Side-chain substitutions in a minibinder against a Gelderlandvirus homing endonuclease

The starting design is a 94-residue minibinder modelled with its β-sheet lying against strands and loops of the target, a Gelderlandvirus homing endonuclease (possibly a single domain of it).

Target sequence: MHYGYMLVYKDKDGFELPYFESGKATIYEKFDDAVKHYEQLKTYITHILNVGKVETTIKKRRFWFDKVEMKFKKLSEIESRMNRQIMNTLSVKRVSVV

Starting design: DRIRRAKFARLDAAPGEENYVVIVELDDGSFHFLQVIKEGEGIVVNYMYYSADDPDGDLTVRRFDVNDLTFDSDDPEAAALEIARAVLERAAQQ

Modelled complex:
């Protein structure tokens, strides 16, 4: 039996969930790595709640080079509530891998 | 069938994969998380739950290869729930 560490949070309906990123819930071997991710994630969530997410747009031009534009898009009310819920309930849990 | 309530979500997936989560609350108040991954004809379930003996502490993770089951991608919520029920039953027998 192996032990690992995983980020979890509670949704608004009372379900405790693994934190998924790009369809994966990472199980860290070392507690310090999970704590590092926890701190980075809280910092990221705080940032996007304040200024929004980066949105990249490729603009097609008929007679010119394509243009890549980057701008911040503020979160919707639903997205903001979800991210606040994650931030407020996020924790590191020890996981037994069988 | 002691499922009190369930929740379904689709997750981001790699090309050629389908990736779902079923979250189940049983009548005893325990929460069970089943990530269902379909790739081609293969079905893998990562089953995560709290032990009854240690409800304060660790999640237990078990992997199930359930390639003997089928997944109807036209109704992924019902299909994922059916897979989840089968895994819960198999886990209880071991």
């Amino acid at each position: 039996m192996h032990y690992g560490y995983m980020l979890v949070y509670k949704d608004k309906d009372g379900f405790e969930l693994p934190y998924f990123e790009s369809g994966k819930a990472t199980i860290y071997e070392k507690f310090d790595d999970a704590v590092k991710h926890y701190e980075q994630l809280k910092t990221y969530i705080t940032h996007i709640l304040n200024v929004g997410k980066v949105e990249t747009t490729i603009k097609k031009r008929r007679f010119w080079f394509d243009k890549v534009e980057m701008k911040f898009k503020k979160l919707s009310e639903i997205e903001s509530r979800m991210n606040r819920q994650i931030m407020n309930t996020l924790s590191v849990k020890r996981v037994s891998v069988v | 069938d002691r499922i009190r309530r369930a929740k379904f979500a689709r997750l981001d997936a790699a090309p050629g994969e389908e990736n779902y989560v079923v979250i189940v609350e049983l009548d005893d108040g325990s929460f069970h998380f089943l990530q269902v991954i379909k790739e081609g004809e293969g079905i893998v379930v990562n089953y995560m739950y709290y032990s009854a003996d240690d409800p304060d502490g660790d999640l237990t993770v078990r992997r199930f290869d359930v390639n003997d089951l089928t997944f109807d991608s036209d109704d992924p919520e019902a299909a994922a729930l059916e897979i989840a029920r089968a895994v819960l039953e198999r886990a209880a027998q071991q």

The binder's first four strands cover target Met6, Phe15, Leu17, Pro18 and Phe20, while its fifth pairs with the target backbone from Arg94 to Val98. All structures and outcomes here are computational predictions, not measurements. Each step modifies the best design so far and is compared with it.

Step 1. L11W/Q35N alters binder Leu11 and Gln35, which both touch target Phe20; Gln35 also hydrogen-bonds to the backbone of target Gly23. The predicted effect is negative, and no reliable binding arrangement emerges. Tryptophan may crowd Phe20, or the shorter asparagine may fall short of Gly23.

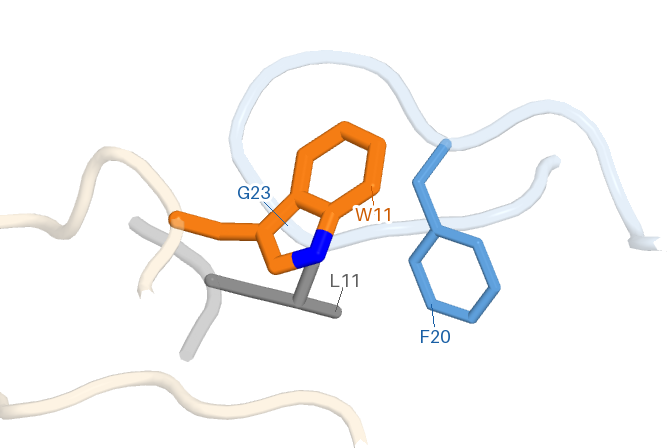
L11W beside target Phe20 and Gly23, with the old side chain gray, the new one orange and target residues blue. The close-ups each come from a single predicted structure, whose polar contacts are dashed; a bond that most other predictions lack is treated as absent in the text.

Step 2. I23R replaces binder Ile23, which rests against target Phe15 and Leu17 from the second strand. The substitution is predicted to weaken binding. The binder's placement becomes uncertain, plausibly because a long, charged side chain suits this hydrophobic patch poorly.

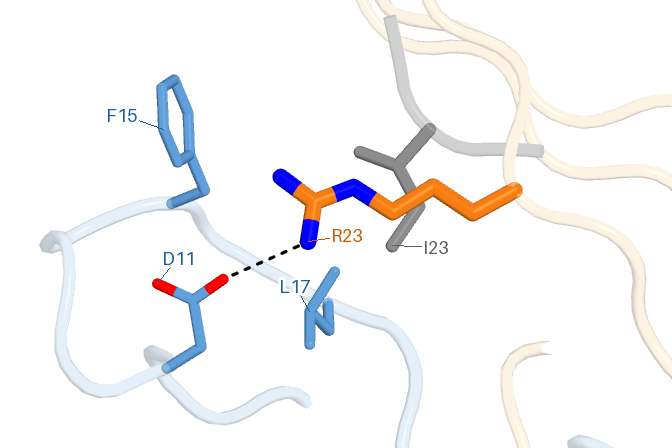
I23R with target Asp11, Phe15 and Leu17.

Step 3. F33A/M48F changes neighbouring binder strands, where Phe33 contacts target Leu17 and Pro18, and Met48 contacts target Met6 and Pro18. The predicted effect is strongly positive, and both substitutions are carried forward. Ala33 only grazes Pro18, while Phe48 lies against Met6 and Pro18. A rigid ring may cover that nonpolar surface better than methionine, with alanine making room for it, but their contributions cannot be separated.

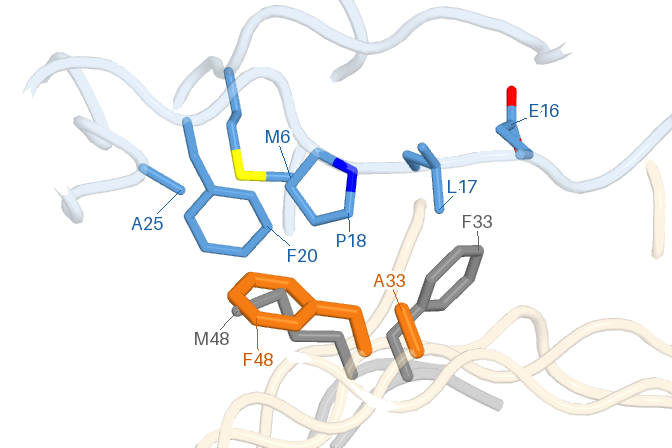
F33A/M48F with target Met6, Glu16, Leu17, Pro18, Phe20 and Ala25.

Step 4. V24S/R62P replaces binder Val24, in marginal contact with target Phe15, and Arg62, which leans on target Val98. Binding is predicted to weaken greatly. Ser24 makes no consistent target contact, Pro62 only brushes Val98, and binder Gln35 leaves target Phe20, although new contacts form elsewhere. Proline lacks a backbone NH and may distort the pairing strand; serine may also destabilise the sheet.

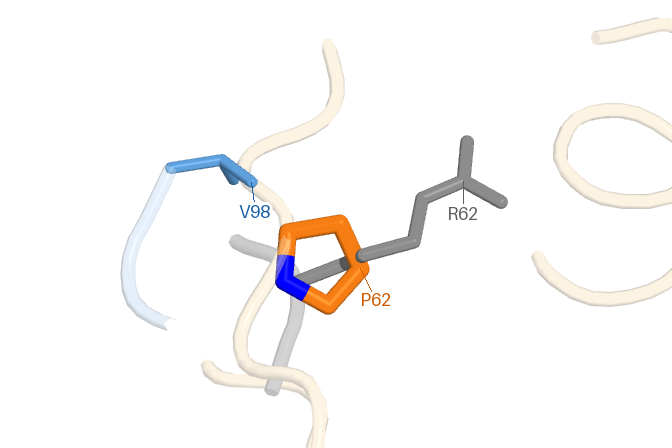
R62P with target Val98.

Step 5. V61H acts on the fifth strand, where binder Val61 touches target Val95 and forms backbone hydrogen bonds with Ser96 and Val98. It is predicted to strengthen binding and is kept. His61 preserves the backbone pairing and contacts target Ile27 in place of Val95, so its longer reach may be the benefit. Elsewhere, binder Ala33 settles against target Pro18, and binder Asp56 gains a salt bridge to target Arg94.

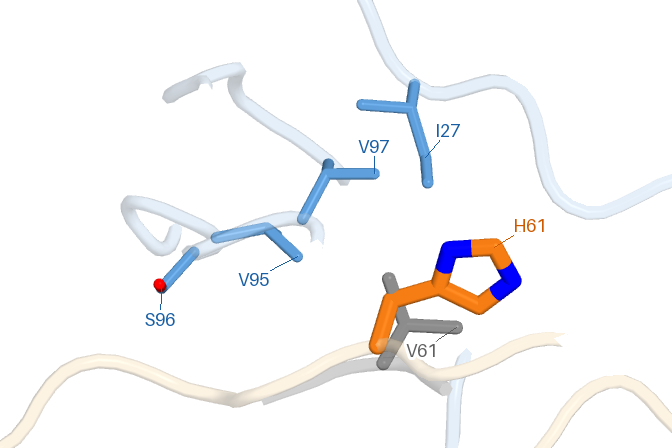
V61H with target Ile27, Val95, Ser96 and Val97.

Step 6. F48R/L59I replaces binder Phe48, on target Met6 and Pro18, and Leu59, which touches target Met6 and Val95 within the paired strand. The predicted effect is strongly negative. Ile59 retains those contacts and the pairing and adds target Lys93, whereas Arg48 loses Pro18. The Asp56 bridge and a hydrogen bond from binder Tyr50 to target Glu16 also disappear. Charge on a nonpolar patch is a plausible cause, though isoleucine may contribute.

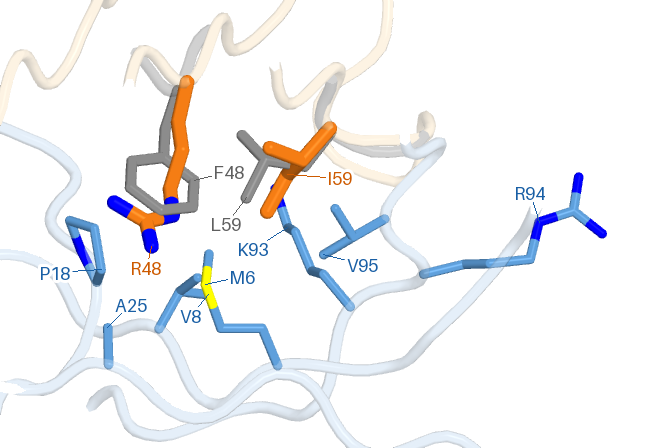
F48R/L59I with target Met6, Val8, Pro18, Ala25, Lys93, Arg94 and Val95.

Step 7. R5S/F48L changes the same ring together with binder Arg5, which lies on target Phe15 and hydrogen-bonds to the backbone of target Asp13. The pair is predicted to weaken binding sharply, leaving no dependable model of the complex. Serine probably cannot span arginine's distance, and leucine may cover Met6 and Pro18 less well.

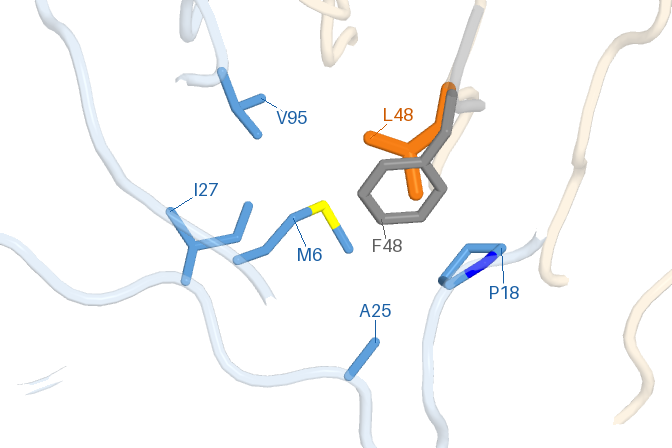
F48L with target Met6, Pro18, Ala25, Ile27 and Val95.

Step 8. F31Y adds a hydroxyl to binder Phe31, a third-strand residue against target Gly14 and Phe15. Here the predicted effect is negative. Tyr31 touches the same residues, and although the Asp56 bridge is lost elsewhere, the contacts offer no clear explanation.

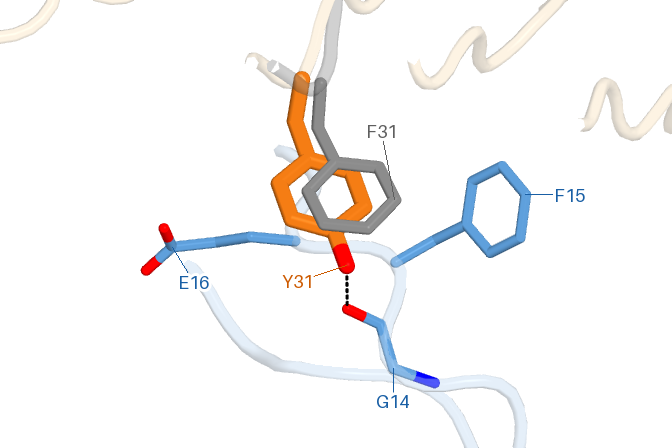
F31Y with target Gly14, Phe15 and Glu16.

Step 9. L11M/D58T replaces binder Leu11, on target Phe20, and the loop residue Asp58, which forms a salt bridge with target Arg94. Binding is predicted to weaken. Met11 still meets Phe20, while Thr58 hydrogen-bonds to Arg94 and also touches target Val95 and Ser96. These contacts may not repay the lost charge pair, although the more flexible methionine could also carry a cost.

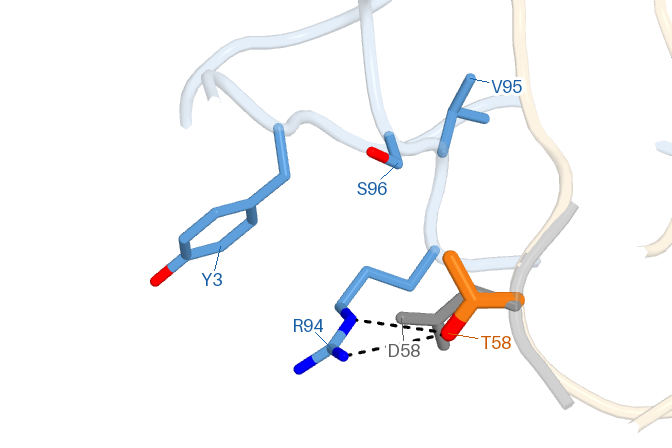
D58T with target Tyr3, Arg94, Val95 and Ser96.

Step 10. V21L lengthens binder Val21, which meets target Phe20 from the second strand. The predicted effect is neutral, so valine stays. Leu21 makes the same contact, suggesting room for either aliphatic side chain.

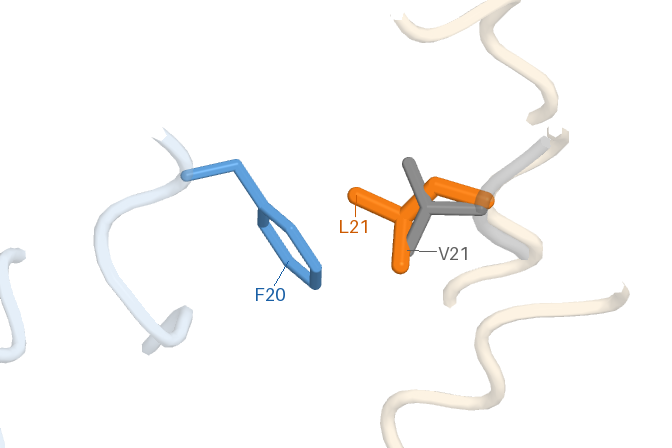
V21L with target Phe20.

Step 11. K7V replaces binder Lys7, a first-strand residue that lies along target Phe15 and forms salt bridges with Asp11 and Asp13. This substitution alone is predicted to weaken binding greatly, and the binder can no longer be placed reliably. Valine has neither the charge nor the length to engage the aspartates, which likely explains the loss.

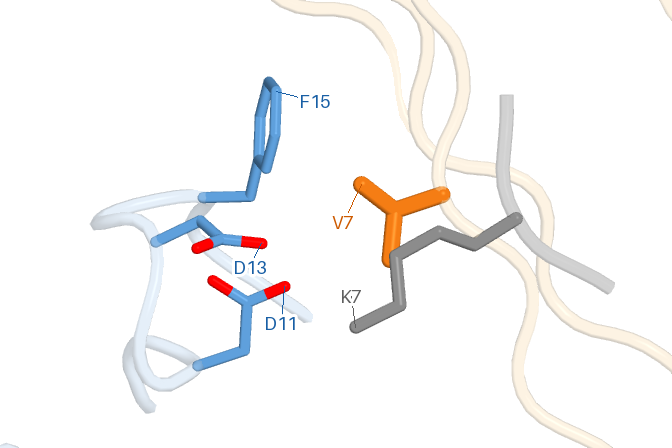
K7V with target Asp11, Asp13 and Phe15.

Step 12. N19D/F48S alters binder Asn19, hydrogen-bonded to the backbone of target Gly23, and Phe48, on target Met6 and Pro18. A large negative effect is predicted. Asp19 and Ser48 make only glancing contact with Gly23 and Met6, respectively; binder Asp12 also leaves target Ser22, and binder Leu59 leaves Met6. Losing the amide hydrogen-bond donor, the aromatic cover or both may be responsible.

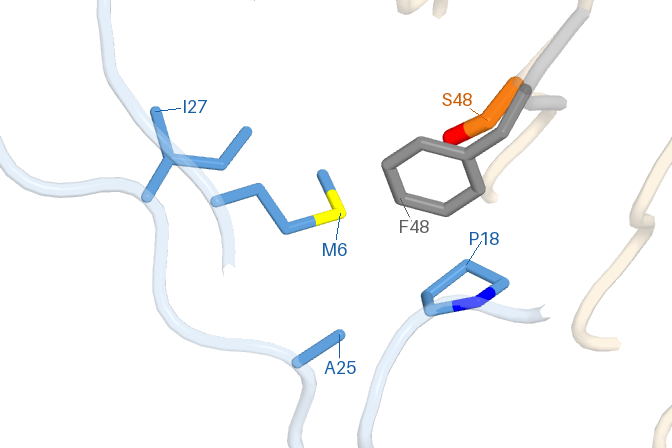
F48S with target Met6, Pro18, Ala25 and Ile27.

Step 13. R5E/K7Y replaces binder Arg5 and Lys7, which together engage target Asp11, Asp13 and Phe15. The predicted effect is strongly negative, with no trustworthy binding geometry. Glutamate probably repels the acidic patch, while tyrosine cannot supply lysine's salt bridges, consistent with step 11.

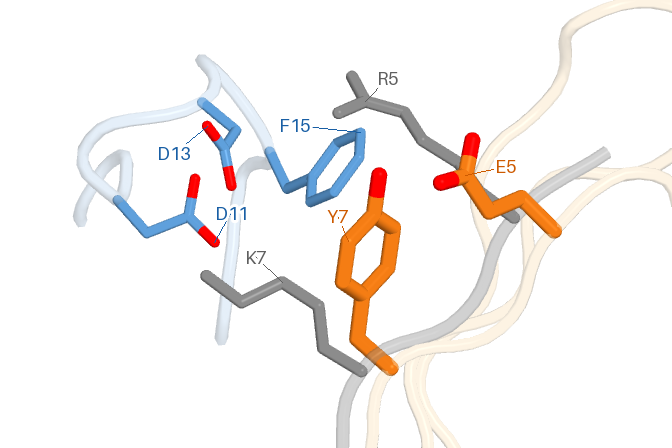
R5E/K7Y with target Asp11, Asp13 and Phe15.

Step 14. I23A shortens binder Ile23, which contacts target Phe15 and Leu17. Binding is predicted to strengthen, making this the best design so far. Ala23 keeps only the Phe15 contact, so added contact does not explain the gain. A small side chain may let the surrounding sheet sit more comfortably against the target.

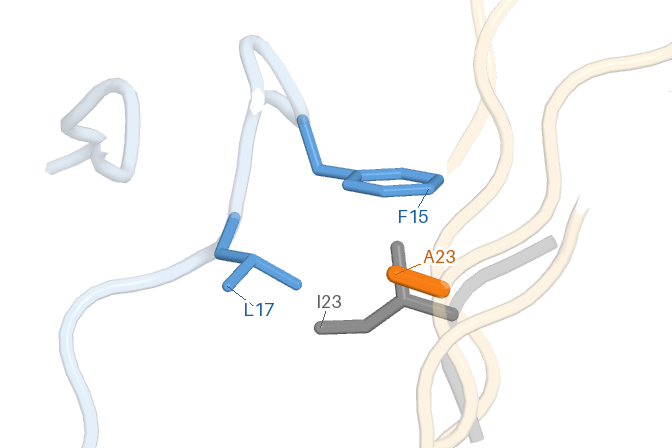
I23A with target Phe15 and Leu17.

Step 15. D12Q changes binder Asp12, a loop residue touching target Ser22. Predicted binding is essentially unchanged, and aspartate is retained. Gln12 also touches Ser22, which suggests that this contact does not need a charge.

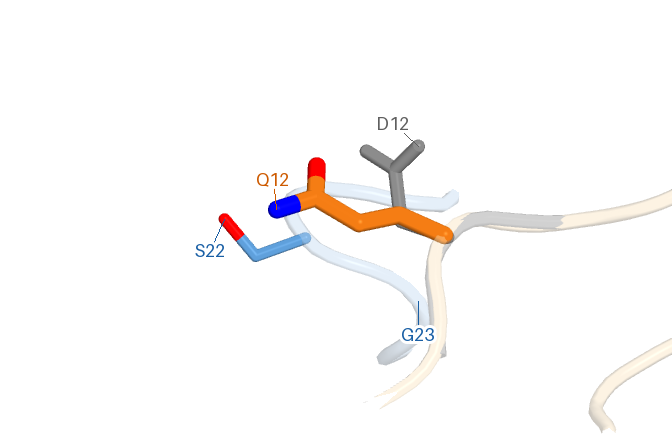
D12Q with target Ser22 and Gly23.

Step 16. Y50L replaces binder Tyr50, a loop residue that rests on target Glu16 and hydrogen-bonds to it. The predicted effect is neutral, and the substitution is not adopted. Leu50 lacks the hydrogen bond but touches target Glu16, Leu17 and Pro18. Broader nonpolar contact may offset that loss and the loss of the Asp56 bridge.

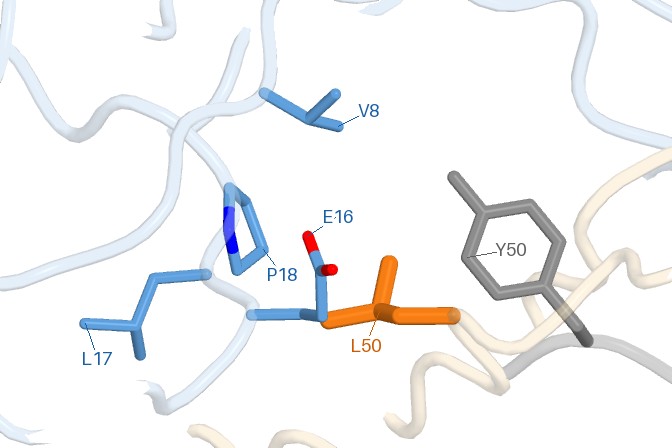
Y50L with target Val8, Glu16, Leu17 and Pro18, the old binder overlaid on the new pose.

Step 17. R5W/D58E changes binder Arg5, on target Asp13 and Phe15, and Asp58, paired with target Arg94. Together they are predicted to weaken binding. Trp5 touches Asp13 and Phe15 without the backbone hydrogen bond. Glu58 keeps its salt bridge, reaches target Tyr3 and hydrogen-bonds to target Ser96, while the Asp56 bridge is lost. Removing a positive charge near the aspartates may outweigh the added contacts, though neither substitution is tested alone.

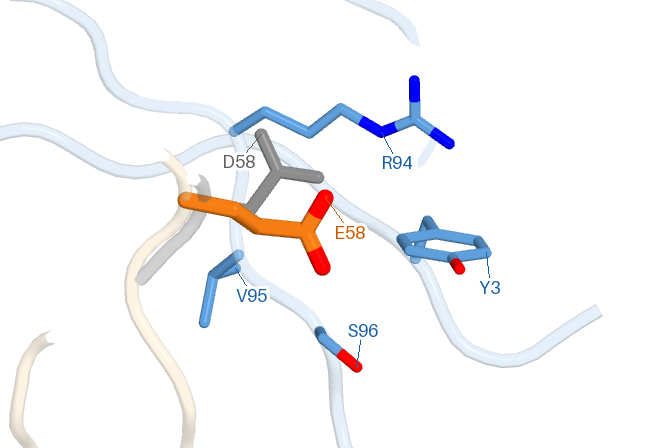
D58E with target Tyr3, Arg94, Val95 and Ser96.

Step 18. A23I/S30I puts isoleucine at binder Ala23, which touches target Phe15, and at Ser30, which has no persistent target contact. The predicted effect is strongly negative. Ile23 regains target Leu17 and Ile30 stays off the interface, while the Asp56 bridge and the hydrogen bond from binder Arg5 to target Asp13 disappear. Renewed crowding at position 23 would fit step 14, but Ile30 may add an indirect cost.

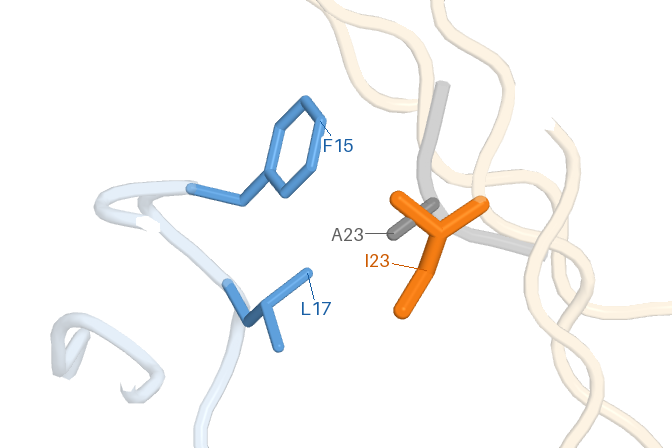
A23I with target Phe15 and Leu17.

The best design overall is that of step 14, carrying I23A/F33A/M48F/V61H. It is predicted to bind far better than the starting design, with a confidently modelled interface.

Final design: DRIRRAKFARLDAAPGEENYVVAVELDDGSFHALQVIKEGEGIVVNYFYYSADDPDGDLTHRRFDVNDLTFDSDDPEAAALEIARAVLERAAQQ

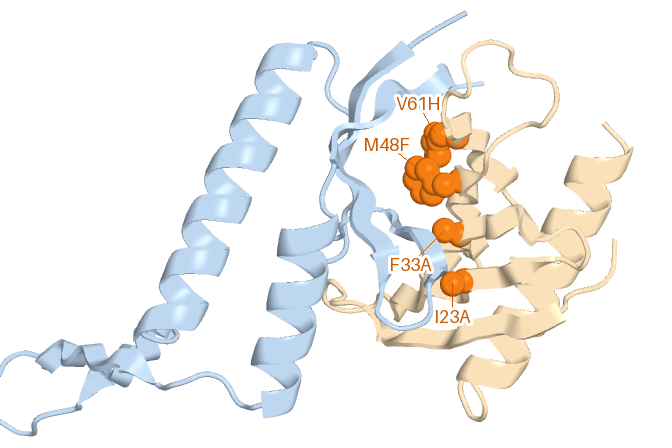
The final complex, with the target pale blue, the binder pale orange and side chains that differ from the start as orange spheres.

The predictions favor a binder that pairs a strand with target Arg94 to Val98 through the backbone of positions 59 and 61, with His61 reaching target Ile27. They favor long, positive side chains facing target Asp11 and Asp13, most clearly Lys7 and probably Arg5, and perhaps an acidic residue at 58 beside target Arg94. Across the nonpolar centre, the preferred combination is Phe48 on target Met6 and Pro18, Phe31 on target Gly14 and Phe15, and small residues at 23 and 33. Aliphatic residues at 11 and 21 cover target Phe20, while Asn19 and Gln35 hydrogen-bond to target Gly23.

Binder positions 12, 21 and 50 tolerate the alternatives tried. The predictions disfavor bulk or charge at 23, tyrosine at 31 and loss of Lys7. On the less direct evidence of combined substitutions, they also argue against removing the ring at 48 or placing proline in the pairing strand.